# Reading a minibinder's interface with Drosophila acylphosphatase

The target, Drosophila acylphosphatase: MSSQIKKSKTTTKKLVKSSPKAQLPKAAAQNQIFSCQFEVFGHVQGVFFRKHTQKKAIELGITGWCMNTTQGTVQGMLEGSLDQMTDMKYWLQHKGSPRSVIEKAVFSENEPLPINNFKMFSIRR

The starting minibinder, 91 residues long: MSALEIIKKYLTSEQAYEVMSEVILELINNGAYNSPEKVKKYKEADDANERFMDAVEEGDEKEAEEIAKKHSWIFKKIEKKLEKFLKKLLQ

A model of the two together, with the target as the first chain:
């Protein structure tokens, strides 16, 4: 009683001598997971900024964490694809929570990750 | 009414965030940074507000009520503002 999945050799291996111009490296980079540290400056404590950051991260599929600092900022870590990271960084730079006032957001270099280190986006207190 | 009852029955989460943020901003405007004790109370209130809304949004009403009771000094101010907001909303 063994059912083996036959290895299908339905290679539709066409003769691909005339290859179109492909942008393979850029497409592969878009699927890569990256990590990035961030810190947001401004009036970003007391205005549910951490909660809205978490909600936005979940919406975009970003994992990581954020926390209030003793310096009055919000800092944390983002993990996601380049597209997710771009959208999350835009939100942290220009949107925030309704009552927040963002003066600036700073980000580390994106570092490639083989797999996410965090399962969710959490608020550290 | 309690903060939980007002928010659960009448408000969206975003409306609750707005009113609760106004209370925190009033603390700042009234000198929340004037002493280490006031800074500590401000941080307590900020964290409590977020944990309270986490509990409300998860449907954990027991936890939400425990947070409001533990931090009654800020939740009395919040309830007063929520009641005022609710009166305007229902007019």
């Amino acid at each position: 009683m063994s059912s083996q999945i036959k290895k299908s050799k339905t290679t539709t291996k066409k003769l691909v001598k005339s290859s179109p111009k492909a942008q393979l490296p850029k497409a592969a980079a878009q699927n890569q997971i990256f990590s990035c540290q961030f810190e947001v400056f401004g009036h970003v404590q007391g205005v549910f900024f951490r909660k809205h950051t978490q909600k936005k991260a979940i919406e975009l599929g970003i994992t990581g964490w954020c926390m209030n600092t003793t310096q009055g900022t919000v800092q944390g870590m983002l993990e996601g694809s380049l597209d997710q990271m771009t959208d999350m960084k835009y939100w942290l730079q220009h949107k925030g929570s309704p009552r927040s006032v963002i003066e600036k957001a700073v980000f580390s270099e994106n570092e490639p990750l083989p797999i996410n280190n965090f399962k969710m986006f959490s608020i550290r207190r | 009414m309690s903060a939980l009852e007002i928010i659960k029955k009448y408000l969206t989460s975003e409306q609750a965030y707005e009113v609760m943020s106004e209370v925190i901003l009033e603390l700042i405007n009234n000198g929340a940074y004037n002493s280490p004790e006031k800074v500590k109370k401000y941080k307590e209130a900020d964290d409590a507000n977020e944990r309270f809304m986490d509990a409300v949004e998860e449907g954990d009403e027991k936890e939400a009520e425990e947070i409001a009771k533990k931090h009654s000094w800020i939740f009395k101010k919040i309830e007063k503002k929520l009641e005022k907001f609710l009166k305007k909303l229902l007019q």

The site on the target includes a loop from Q45 to F48, a helical stretch from F49 to H52, and a patch around N68 and T70. Target R50, K51, R99 and R125 supply positive charge. The binder meets this surface mainly with helices 2 and 3.

All structures and binding outcomes here are computed predictions, not assay results. Each candidate makes one or more replacements in the running best, initially the starting design.

## Helix 2 beside target V47 and R99

Is S21V+N49Q likely to gain or lose affinity for the target?

Prediction: Likely neither; affinity probably holds. Binder S21 touches target R99, and valine adds V47 and F48, while binder L25 loses its contact with V47. Position 49 rests against target F48 with either amide. Neither replacement is kept.

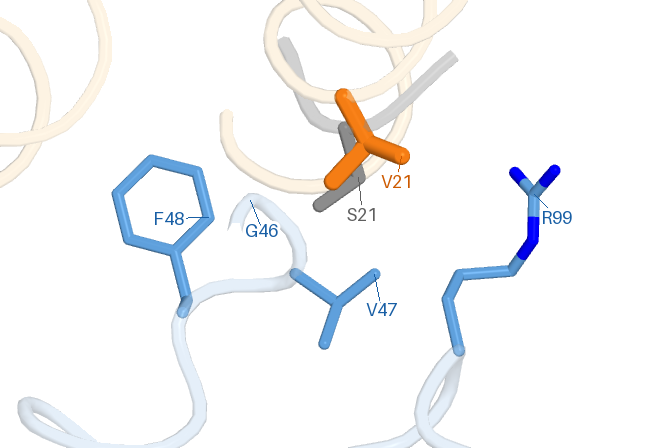
S21V beside target G46, V47, F48 and R99, with the old side chain gray, the new one orange and target residues blue. Throughout, dashed lines are the polar contacts of just the one model drawn; the discussion ignores those that don't recur across predictions.

Does S21M raise, lower or preserve binding?

Prediction: It lowers predicted binding sharply. Methionine reaches the same target residues as valine, but binder E14 and Y17 lose contact with target H52, and binder E22 loses its salt bridge to R99. The longer side chain may nudge helix 2 out of place.

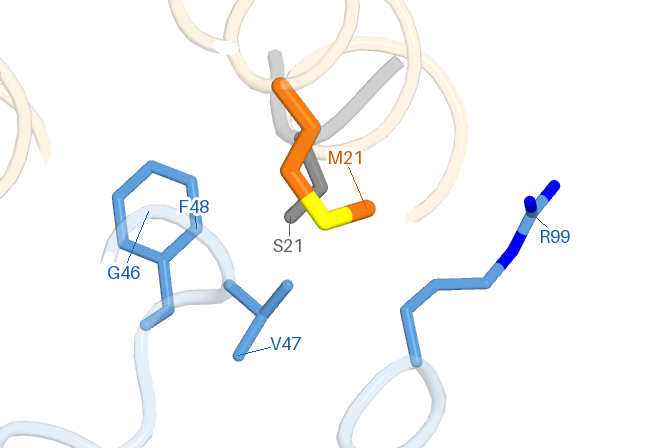
S21M with target G46, V47, F48 and R99.

## Helix 3 and the target's basic side chains

Does R51L compromise binding?

Prediction: It doesn't; it strengthens modelled binding. Both side chains lie against target R125, but leucine removes a positive charge that plausibly repels it. Binder E50 gains packing and a backbone hydrogen bond with target K51, although binder E14 loses its hydrogen bond to H52. R51L is carried forward.

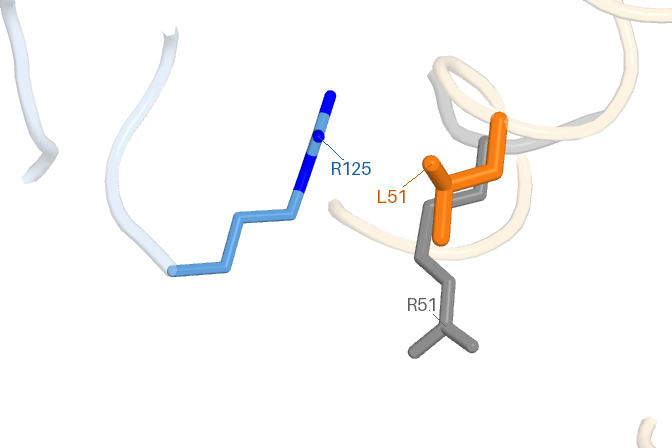
R51L next to target R125.

If we swap in E57Q, does the binder hold onto the target any differently?

Prediction: Yes, it is expected to lose much of its hold. Binder E57 forms salt bridges with target K51 and K55, whereas neutral glutamine only grazes K51. Binder Y17 and E50 also lose contacts with these lysines. Since the two side chains are similar in size, charge probably matters here.

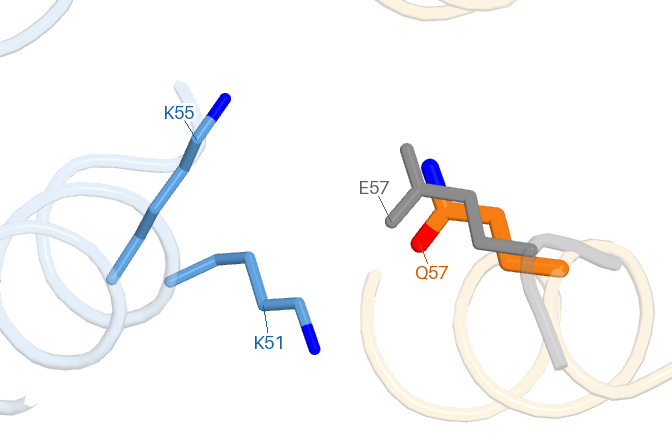
E57Q with target K51 and K55.

Would E57D bind better or worse than the running best?

Prediction: Far worse, as computed. Aspartate keeps the charge but is one carbon shorter, so it may fall short of target K51 and K55. The variant has no reliable bound structure in which to check this, but together with E57Q it suggests a need for both charge and reach.

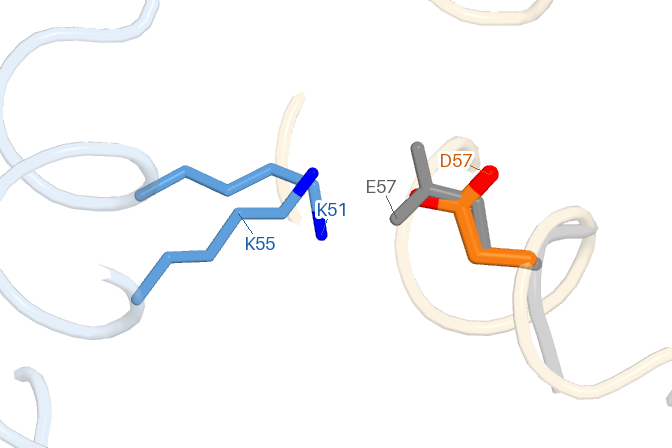
E57D laid onto the earlier design's pose, with target K51 and K55.

Is E50F likely to gain or lose affinity?

Prediction: Likely to lose a great deal. Binder E50 nestles against target F48, R50 and K51, pairs with the charges of R50 and R125, and hydrogen-bonds to the K51 backbone. The variant cannot be placed with confidence. Phenylalanine can make none of those polar bonds, which probably explains the drop.

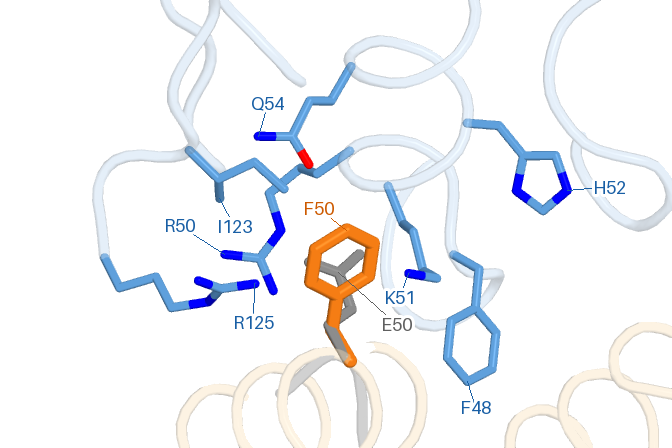
E50F laid onto the earlier design's pose, among target F48, R50, K51 and R125.

Does I24T+E50W raise, lower or preserve binding?

Prediction: It greatly lowers computed binding. Binder I24 normally touches target G46, and E50 bridges target R50 and R125; where the new side chains sit is uncertain. Losing the glutamate is a likely cause given E50F, but the effect of threonine cannot be separated.

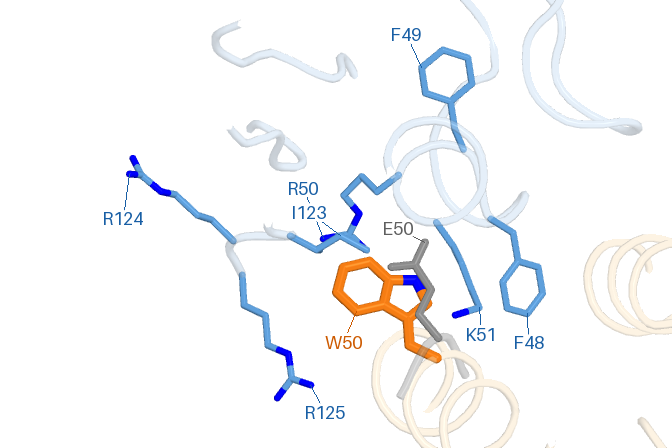
E50W among target F48, R50, K51 and R125.

Does Y17W+E50R compromise binding?

Prediction: Yes, predicted binding is severely compromised. Binder Y17 lies against target F48, K51 and H52 and hydrogen-bonds to K55, while E50 pairs with target R50 and R125. No dependable arrangement emerges for the variant. Arginine among those positive charges would probably be repelled, though this candidate isolates neither replacement.

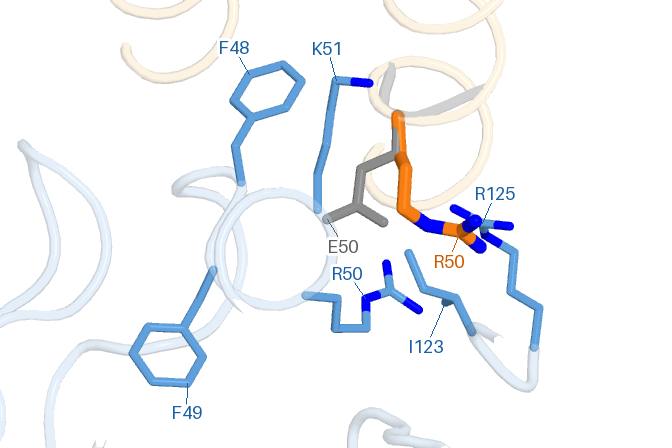
E50R laid onto the earlier design's pose, with target F48, R50, K51 and R125.

## Around the target's loops and H52

If we swap in Y17E, does the binder's hold change?

Prediction: Yes, it is expected to hold on far better. Glutamate keeps tyrosine's contacts with target F48 and H52, and trades the K55 hydrogen bond for one to H52 and a salt bridge with K51. Elsewhere, binder S21 gains target V47 and E50 bonds to the target R50 backbone, while binder L25 leaves V47 and D54 loses its K51 bridge. The new polar contacts may help, but the cause is uncertain. Y17E joins R51L in the running best.

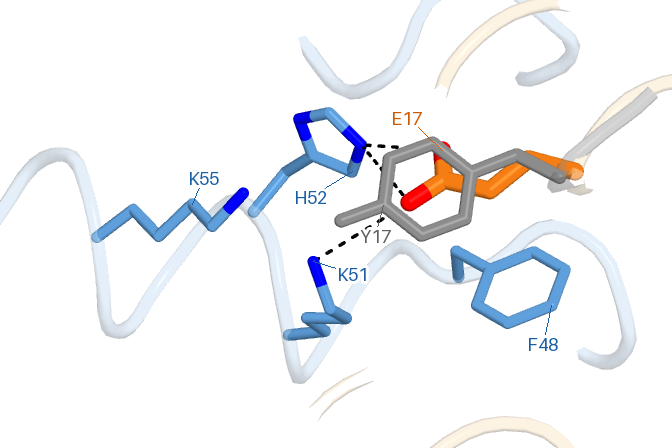
Y17E with target F48, K51, H52 and K55.

Would I24M+K43L bind better or worse than the running best?

Prediction: Better, in the model. Binder K43 only brushes target R125, whereas leucine settles against N68 and T70. Position 24 touches target G46 before and after. Binder S21 and E22 gain contacts with target R99, and Y33 with G72; binder E17 loses its K51 bridge and H52 packing, and Y42 a hydrogen bond to Q45. Added packing and less positive charge could explain the gain, but neither replacement is tested alone. Both are carried forward.

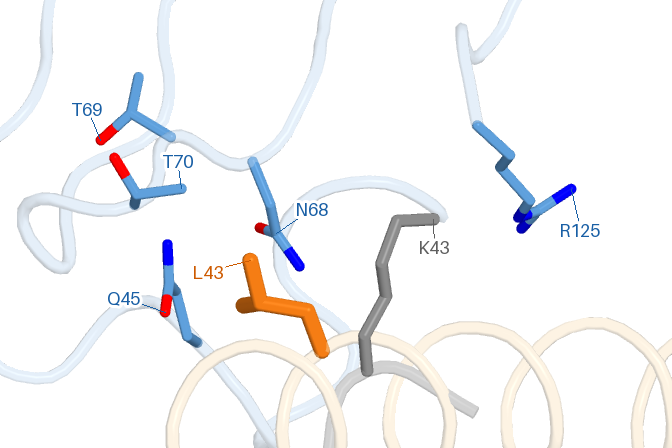
K43L with target Q45, N68, T69, T70 and R125.

Is S21I likely to gain or lose affinity?

Prediction: Likely neither. Isoleucine adds target F48 to serine's contacts with V47 and R99, while binder E17 loses its H52 hydrogen bond and D46 its packing against G46. As with valine, a compact branched side chain seems to fit without benefit, and serine stays.

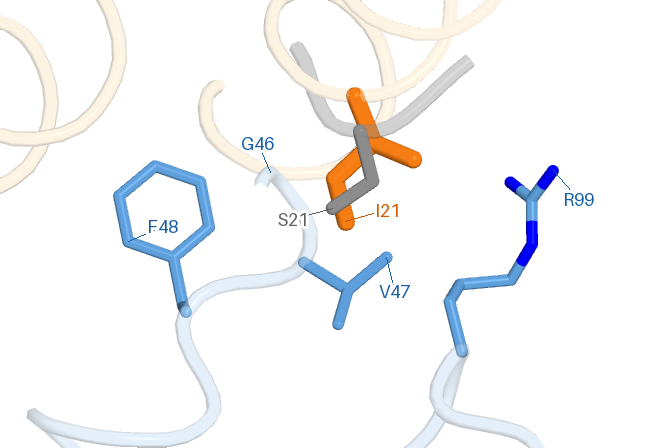
S21I with target G46, V47, F48 and R99.

Does E17W raise, lower or preserve binding?

Prediction: It preserves predicted binding. Tryptophan keeps target F48 and leans on H52 in place of the hydrogen bond, while binder E50 loses its packing against K51. Position 17 therefore seems not to require a charge in this design, and the contacts do not explain why tyrosine fares worse. The result also points toward E50R as the trouble in Y17W+E50R. Glutamate stays.

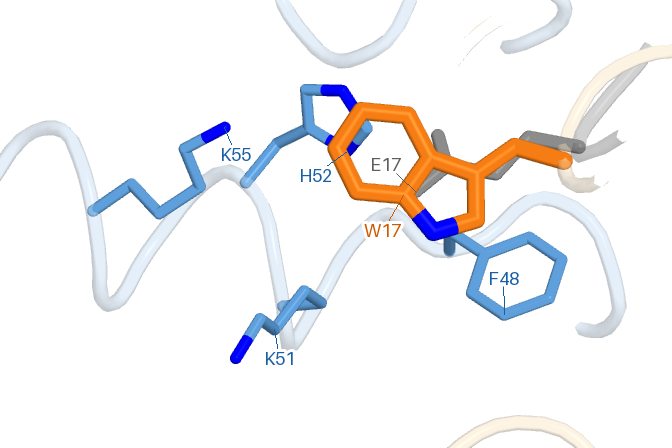
E17W with target F48, K51, H52 and K55.

Does E18L+N49L compromise binding?

Prediction: No, modelled binding is intact. The leucines keep the contacts of position 18 with target R99 and position 49 with F48. The salt bridges from binder E18 and E22 to R99 both disappear, as does some packing by binder Y33 and D46. Those bridges look dispensable, unless the leucines compensate. The running best is unchanged.

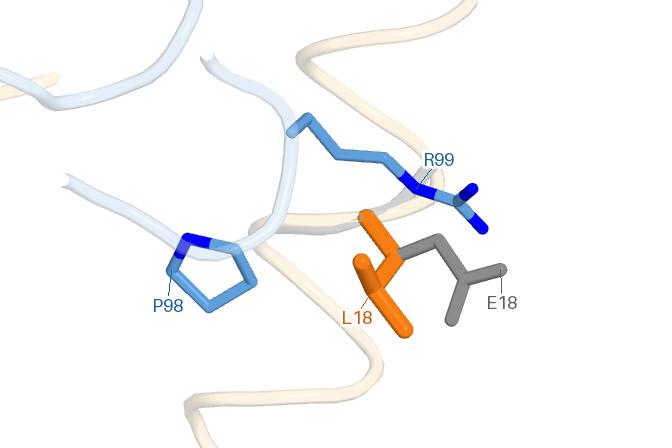
E18L beside target P98 and R99.

## From target Q45 across to R125

If we swap in D46R+D47L, does the binder hold on any differently?

Prediction: Yes, its predicted hold is far weaker. Binder D46 hydrogen-bonds to target N68 and the G46 backbone and forms a salt bridge with R50, while D47 pairs with R50 and R125. The variant has no trustworthy placement. Removing both acids and adding a positive charge probably breaks this network, though each replacement's share is unknown.

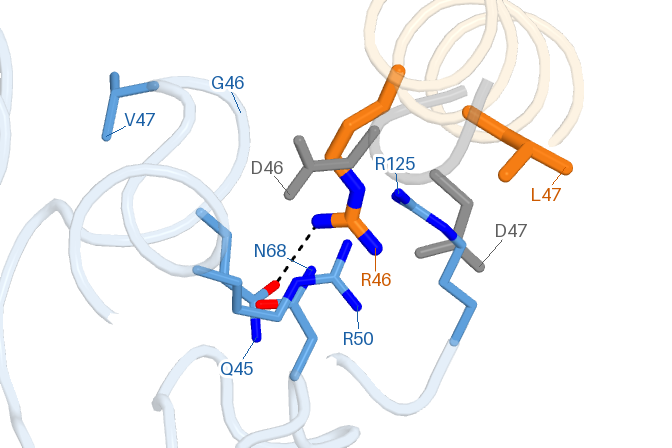
D46R+D47L with target Q45, G46, V47, R50, N68 and R125.

Would L51Y bind better or worse than the running best?

Prediction: Neither; computed binding is about the same. Tyrosine rests against target R125 as leucine does, suggesting room for different uncharged side chains. Leucine is retained.

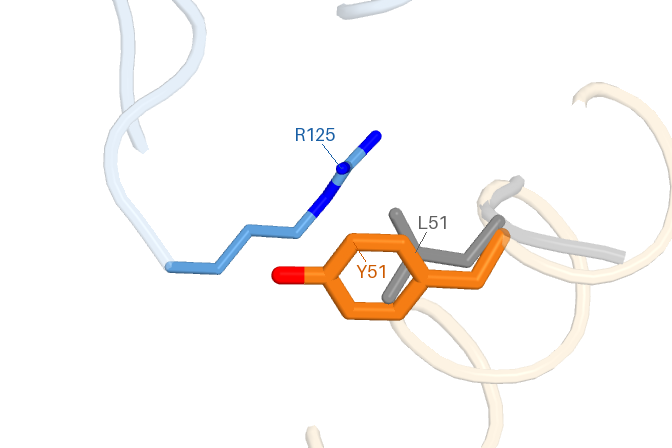
L51Y next to target R125.

Is Y42T likely to gain or lose affinity?

Prediction: Affinity probably holds. Binder Y42 lies against target Q45 and hydrogen-bonds to its backbone, whereas the smaller threonine makes no lasting contact. A visible hydrogen bond can apparently contribute little. The running best keeps tyrosine.

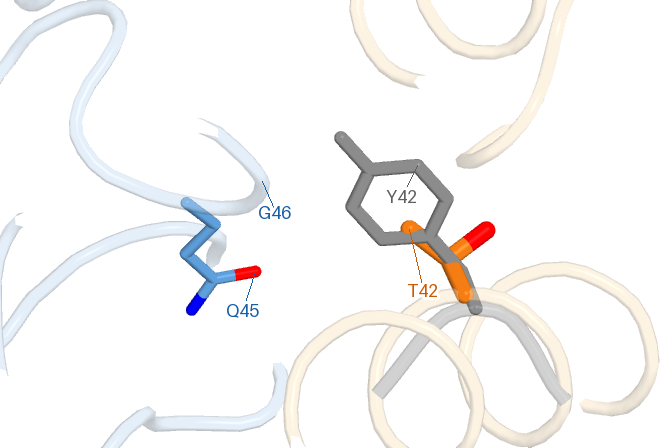
Y42T beside target Q45 and G46.

Does E17M+L51E raise, lower or preserve binding?

Prediction: It is expected to preserve it. Methionine touches target F48, K51 and H52 but lacks glutamate's hydrogen bond to H52. Binder E51 adds a salt bridge to the existing contact with target R125. Unless the replacements offset each other, avoiding arginine at binder position 51 matters more than adding an acid. Neither is kept.

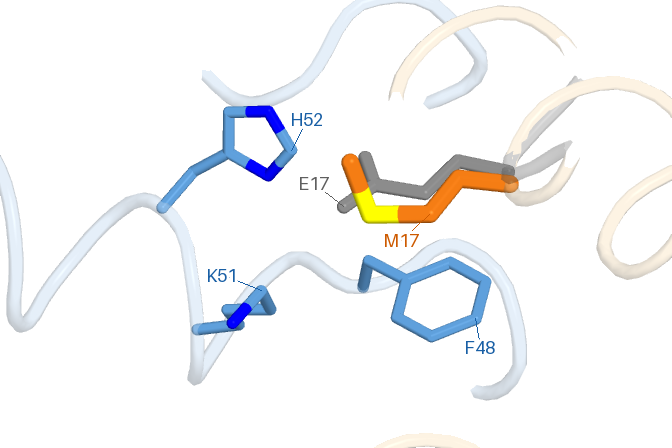
E17M with target F48, K51 and H52.

## The whole interface

The overall best design has this sequence: MSALEIIKKYLTSEQAEEVMSEVMLELINNGAYNSPEKVKKYLEADDANELFMDAVEEGDEKEAEEIAKKHSWIFKKIEKKLEKFLKKLLQ

It carries Y17E+I24M+K43L+R51L and is predicted to bind far better than the start, with a confidently modelled interface.

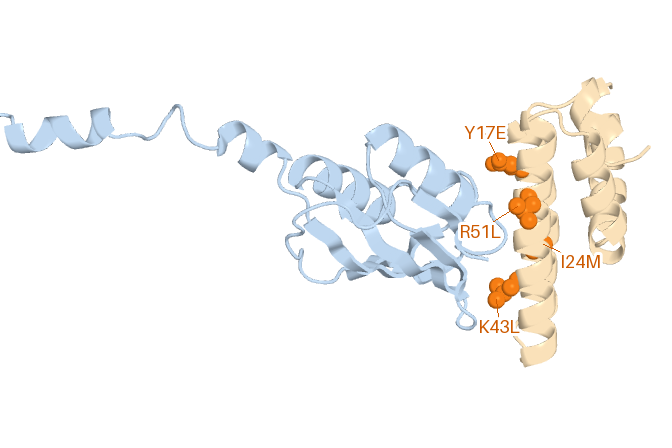
The final complex, with the target pale blue, the binder pale orange and the side chains of Y17E+I24M+K43L+R51L as orange spheres.

The predictions favor an acidic face on binder helix 3, set against target R50, K51 and R125. Binder positions 50 and 57 want glutamate, with even aspartate failing at 57, and the D46 and D47 pair is best kept. Around these acids, the predictions favor leucine or tyrosine at 51, and methionine at 24 together with leucine at 43. Binder M20 and M53 also cover target F48, but go untested.

At binder position 17, glutamate is favored over tyrosine, with tryptophan comparable and methionine tolerated alongside L51E. Positions 18, 42 and 49 accept the changes tried, and 21 accepts serine, valine or isoleucine. The predictions argue against methionine at 21, aromatic side chains at 50, and positive charges facing the target's arginines and lysines.